# Changing a minibinder against phosphopantetheine adenylyltransferase

The target is phosphopantetheine adenylyltransferase from *Streptococcus equi* subsp. *zooepidemicus*.

Target sequence: MSGKIGLYTGSFDPVTNGHMDMIKRASHLFEHVYVGIFNNPNKQGFFTFELRAQMLREAVCALPNVTVVSAEHGLAVDLARELSVTHLIRGLRNTADFDYEAGLEYFNHRLAPEIETIYLMATHDLQPISSSRIRELIAFRAPITGLVPQAVINQVEKMNENNKKI

Starting binder sequence: MSLGKASLKEQKKVRKELLERAEEAVRKYKATSSEKERRKIARKLAGLYPIFYYIFYGIDLDEEEARELAREALQ

Predicted starting complex, target first:
Amino acid sequence: MSGKIGLYTGSFDPVTNGHMDMIKRASHLFEHVYVGIFNNPNKQGFFTFELRAQMLREAVCALPNVTVVSAEHGLAVDLARELSVTHLIRGLRNTADFDYEAGLEYFNHRLAPEIETIYLMATHDLQPISSSRIRELIAFRAPITGLVPQAVINQVEKMNENNKKI
Amino acid sequence: MSLGKASLKEQKKVRKELLERAEEAVRKYKATSSEKERRKIARKLAGLYPIFYYIFYGIDLDEEEARELAREALQ
Repeated sequence: MSGKIGLYTGSFDPVTNGHMDMIKRASHLFEHVYVGIFNNPNKQGFFTFELRAQMLREAVCALPNVTVVSAEHGLAVDLARELSVTHLIRGLRNTADFDYEAGLEYFNHRLAPEIETIYLMATHDLQPISSSRIRELIAFRAPITGLVPQAVINQVEKMNENNKKI
Repeated sequence: MSLGKASLKEQKKVRKELLERAEEAVRKYKATSSEKERRKIARKLAGLYPIFYYIFYGIDLDEEEARELAREALQ
């Protein structure tokens, strides 16, 4: 879409193939897509902020119109304004997400009425994938192949090699 | 004033409104003896956390995380 700039945000702890599906599909719809990673000041992540950003950049490096941006604090709409973003990009996994997303859109519209929010329905096979589930699988040393980008797999393998085997 | 400054004023209003809704939910939860009403309030409170976290931190909480936060607030 000519002149349309998208922003897709999250904690990406870690980035998943669900996130990648959204980013790839958005990259075909927008002239440019920013992927915004935010540090949560109230909660330490499973991966450090630096590792999350690194894995995300590696995961999207082949997408020429996608740029990873990081913010230490602030609102998603403030970052969008700084980047001249025209649209916020959100994923929908199920019907329960719709009610939540309508409430969220209400407040985003109040904060930045010039920025439109668009929604992409999650691909059926990717709907169960969340960072929370991935973190659980990592903790149990269960397979994560097919659920996350190779950058995440590589980092987890490094972590497992540094730990004693049981 | 720049466009960003007008945005900052609205940001403070939204933050205050969300916090007040959460505080009101906690008060109503503690004031009622109805378990049916308590479950309703807990679900409403759990819905506020994902909105707050996305708007102010850019973080998508999942349902389990949101329920955990609501449960802690209602203790």

Every structure and outcome here is a computed prediction, with no binding measured.

## Round 1: Y57I

Is the Y57I variant predicted to lose or gain affinity relative to the starting design?

It loses predicted affinity, so the starting design remains the running best. Y57, in the binder's second helix, only grazes target G74, yet with isoleucine the binder cannot be placed reliably. That faint contact does not explain the loss.

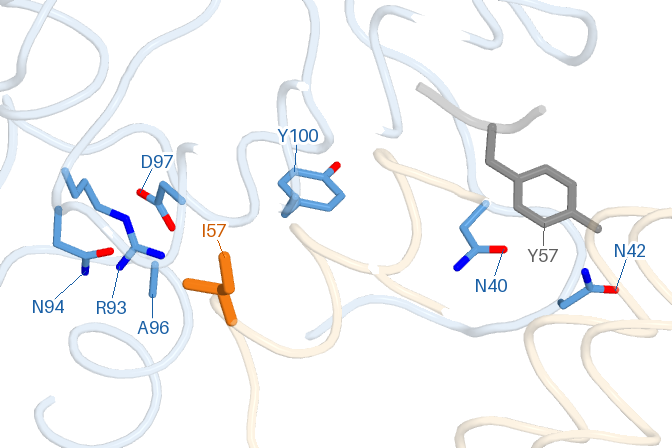
The Y57I variant is laid onto the earlier design's pose, with the old side chain gray, the new one orange and target residues, including N40, R93 and Y100, blue. The close-ups each come from a single predicted structure, whose polar contacts are dashed; some don't hold up in repeat predictions, and the text doesn't count them.

## Round 2: E10Q

Does E10Q compromise predicted binding relative to the running best?

No, it roughly matches it, and E10 stays. This first-helix glutamate forms a salt bridge with target R110 and rests against L111, whereas neutral glutamine merely brushes both. The tie suggests that this particular bridge contributes little.

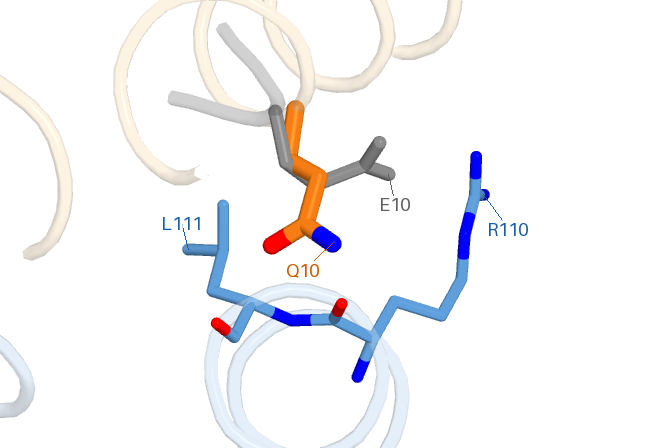
E10Q is shown with target R110 and L111.

## Round 3: Y53K

Is Y53K expected to make this a weaker binder?

Yes, it is modelled as weaker, and the change is dropped. Y53, in the second helix, has no consistent contact with the target, but lysine leaves the binder's placement uncertain. The ring may support the binder's own fold, though the contacts offer no explanation.

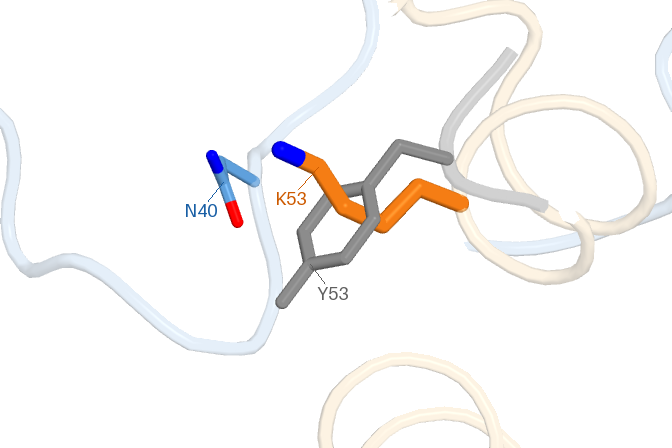
Y53K is shown with target N40.

## Round 4: I55A

Suppose I55A were present. Would the design become a poorer binder in the prediction?

Yes, a poorer one, so I55 stays. From the second helix, isoleucine nestles against target L104 and F107, while the alanine variant yields no dependable complex. A methyl group is probably too small to cover this hydrophobic patch.

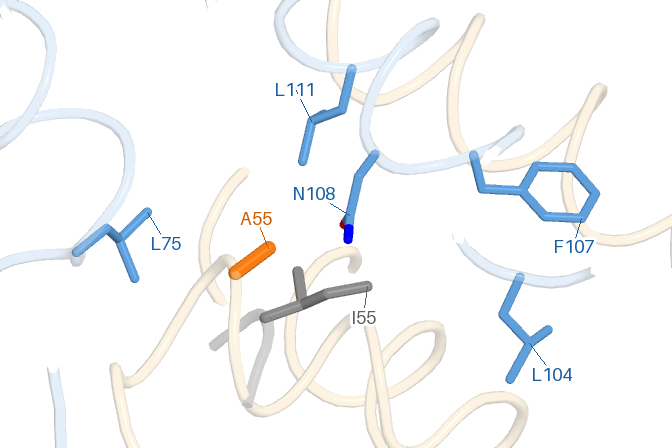
I55A is shown with target residues including L104, F107 and L111.

## Round 5: V14L

Does V14L make the modelled binder stickier to the target?

No, it is predicted to be less sticky, and valine is kept. V14, in the first helix, fits against target F107 and L111. Leucine is also hydrophobic, but leaves the binding position in doubt, perhaps because its longer, differently branched side chain fits poorly here.

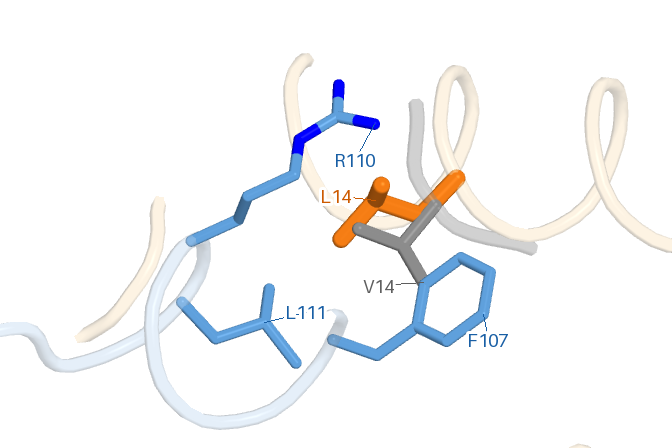
V14L is shown with target F107, R110 and L111.

## Round 6: G58N

Would G58N make the design worse or better at binding, as computed?

Better, and it becomes the running best. Glycine in this binder loop only skims target S11 and F38. Asparagine lies against F38 and hydrogen bonds to the backbone of target G74, plausibly anchoring the loop.

Elsewhere, binder E17 gains a hydrogen bond to target Y106, the backbone of binder Y57 bonds to target N40, and binder I59 meets target K43.

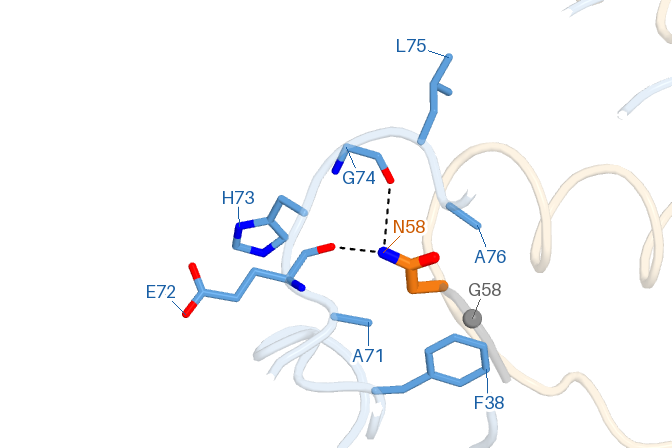
G58N is shown with target F38 and the stretch from A71 to A76.

## Round 7: P50F

Does the P50F variant lose or gain predicted affinity relative to the running best?

It gains a great deal in the prediction, and P50F is carried forward with G58N. Proline in the second helix touches target Y100, while phenylalanine reaches both Y100 and L104. The ring probably buries more hydrophobic surface, and removing proline may also steady the helix.

Binder I55 now meets target L111, binder D60 forms a salt bridge with target R90, and binder E63 leans on target Y100. Contacts from binder V14, E17 and R21 to target R110, Y106 and F107, respectively, are lost.

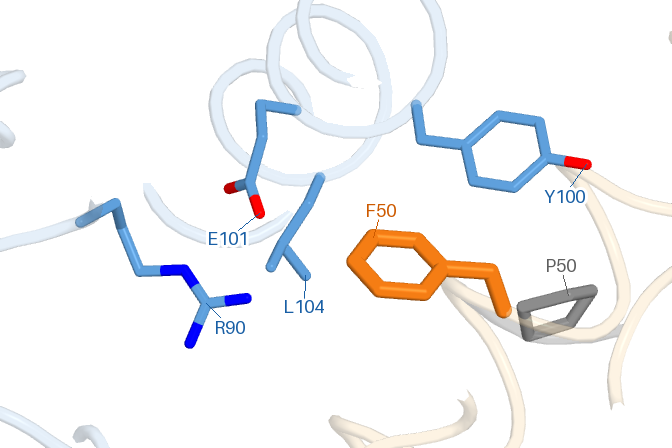
P50F is shown with target R90, Y100, E101 and L104.

## Round 8: Q11M

Does Q11M compromise computed binding?

No, it comes out about level, and Q11 stays. Both glutamine and methionine at this first-helix position sit against target L75, so the more hydrophobic side chain seems to add nothing useful.

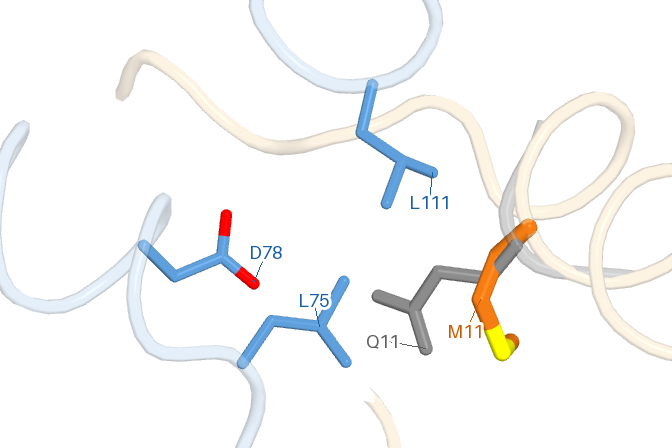
Q11M is shown with target L75, D78 and L111.

## Round 9: Y54R

Might Y54R make this a weaker binder in the model?

Not weaker, just about equivalent, and the running best is unchanged. Y54, in the second helix, hydrogen bonds to target T9 and contacts F38, A76, R90 and L104. Arginine keeps the L104 contact but brings its positive charge near R90, and binder D60 loses touch with target F38. The contacts do not explain why this is tolerated.

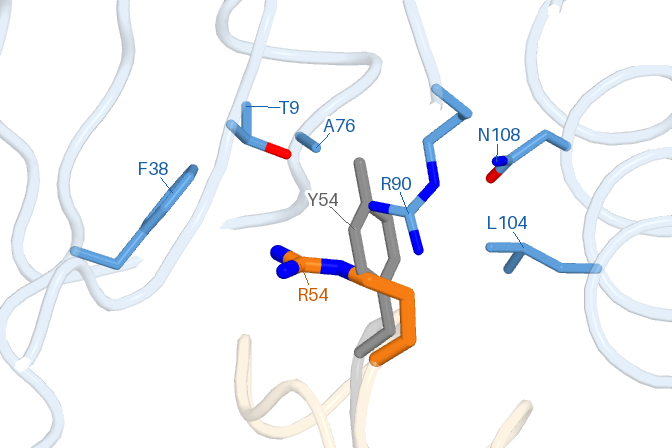
Y54R is shown with target residues including T9, F38, R90 and L104.

## Round 10: I51H

Suppose the binder carried I51H. Would it be expected to bind more poorly?

Yes, far more poorly, so I51 stays. This second-helix isoleucine presses against target G103, L104 and F107. Histidine still touches G103 and L104 and hydrogen bonds to the target backbone at Y100 and L104, but gives up F107. The new bonds probably cannot repay the cost of burying a polar ring.

Binder I55 also shifts from target L111 to F107, while binder Y54 and D60 lose target F38.

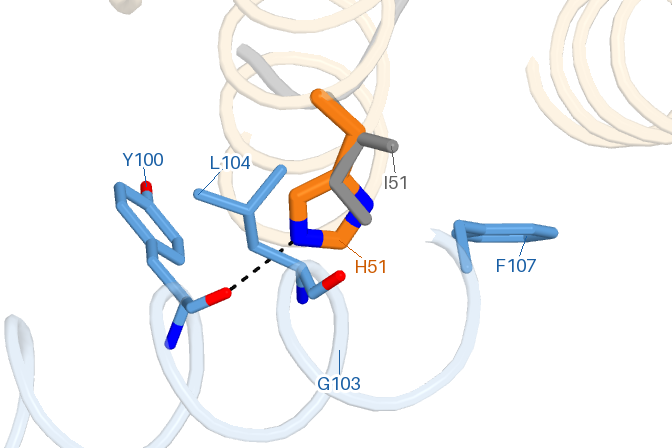
I51H is shown with target Y100, G103, L104 and F107.

## Round 11: L3V

Is L3V predicted to make the binder stickier?

No, about equally sticky, and the change is not kept. Neither leucine nor valine in this loop near the binder's N-terminus holds a lasting contact with the target, which fits the tie.

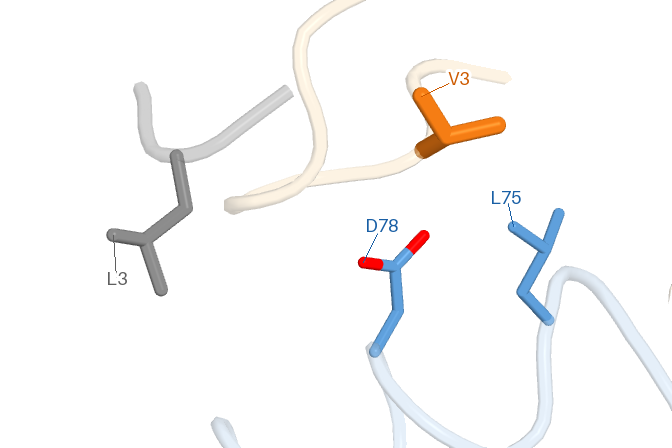
L3V is shown with target L75 and D78, with the old binder laid onto the new pose.

## Round 12: D62R

Would D62R make modelled binding worse or better?

Far worse, so D62 stays. This aspartate in a binder loop hydrogen bonds to target S132. Arginine keeps that bond and adds packing there, but puts a positive charge close to target R135, making repulsion a likely cause.

Binder Y54 and D60 also lose target F38, and binder E65 loses its salt bridge with target K43, although binder I55 picks up target F107.

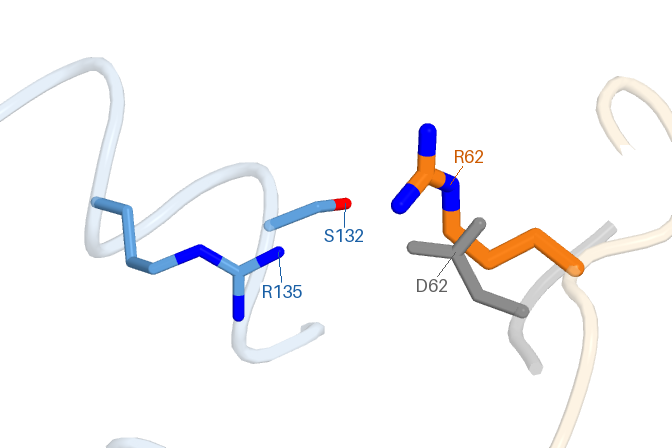
D62R is shown with target S132 and R135.

## Round 13: N58M

Does the N58M variant lose or gain computed affinity?

It loses computed affinity, and asparagine stays. Methionine in this binder loop touches target F38, A71, H73 and L75, but its side chain cannot replace the hydrogen bond to the G74 backbone. Since glycine also does worse than asparagine, that bond seems to matter more than bulk. Binder E63 also leaves target Y100 and sits near the similarly charged D97.

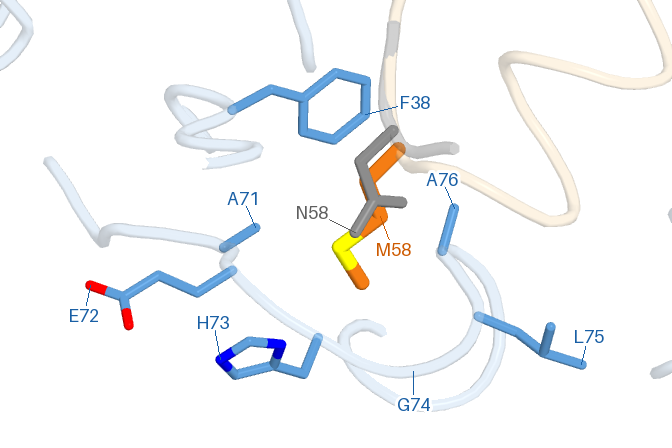
N58M is shown with target F38 and residues A71 to A76.

## Round 14: E63G

Does E63G compromise predicted binding relative to the running best?

No, it is an improvement, and it joins G58N and P50F. Glutamate in the third helix rests on target Y100, whereas glycine hardly reaches Y100 or D97. Binder R43 and A46 now settle against Y100, and R43 hydrogen bonds to the backbone of target A96.

Removing the glutamate may make room for these contacts and ease repulsion from D97. The gain comes despite losing the salt bridge from binder E65 to target K43.

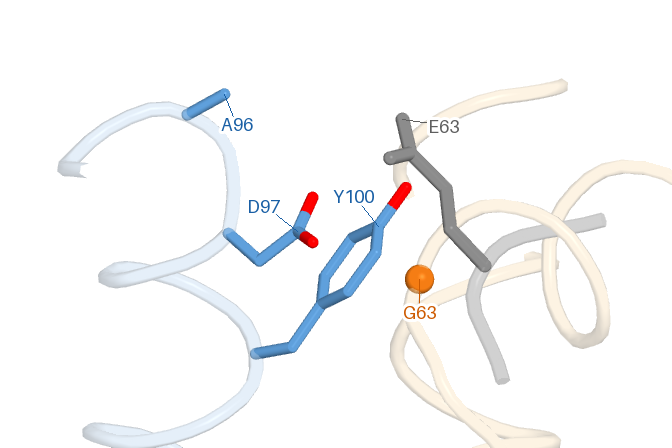
E63G is shown with target A96, D97 and Y100.

## Round 15: E17A

Suppose E17A were introduced. Would the modelled design become a poorer binder?

Yes, a poorer one, so E17 stays. This first-helix glutamate lies against target F107 and forms a salt bridge with R110. Alanine maintains neither interaction, which probably accounts for the decline. Binder K5 also loses contact with target D78.

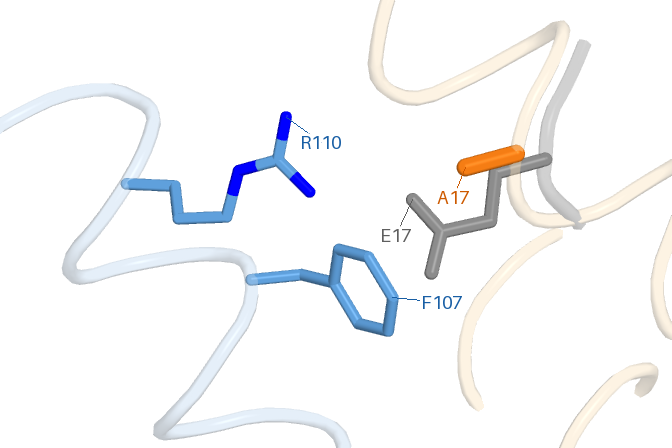
E17A is shown with target F107 and R110.

## The resulting design

The overall best carries P50F, G58N and E63G. It is predicted to bind far better than the starting design, and its interface is modelled with confidence.

Final binder sequence: MSLGKASLKEQKKVRKELLERAEEAVRKYKATSSEKERRKIARKLAGLYFIFYYIFYNIDLDGEEARELAREALQ

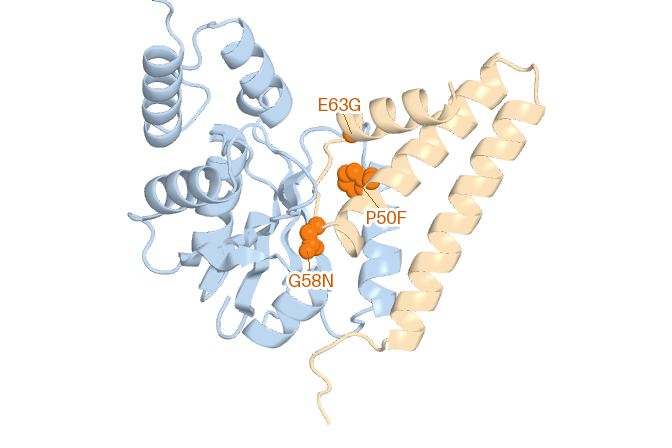
The whole final complex shows the target in pale blue, the binder in pale orange and the side chains that differ from the start as orange spheres.

## What this target wants from a binder

The predictions favor well-fitted nonpolar side chains along the target helix bearing Y100, L104, F107 and L111: an aromatic ring at binder position 50, isoleucines at 51 and 55, and valine at 14. They disfavor a polar ring at 51, trimming 55 to alanine and lengthening 14 to leucine.

Around that core, they favor specific polar partners: binder N58 for the backbone of target G74, binder D62 for target S132, and binder E17 for target R110 and F107. Glycine at 63 appears to let binder R43 and A46 reach target Y100. Methionine at 58, arginine at 62 and alanine at 17 all lower predicted binding.

Binder positions 3, 10, 11 and 54 tolerate the changes tried. Sparse contact is no guarantee of such freedom, however: the predictions favor tyrosine over lysine at 53 and over isoleucine at 57, although both tyrosines make little or no contact with the target in the starting design.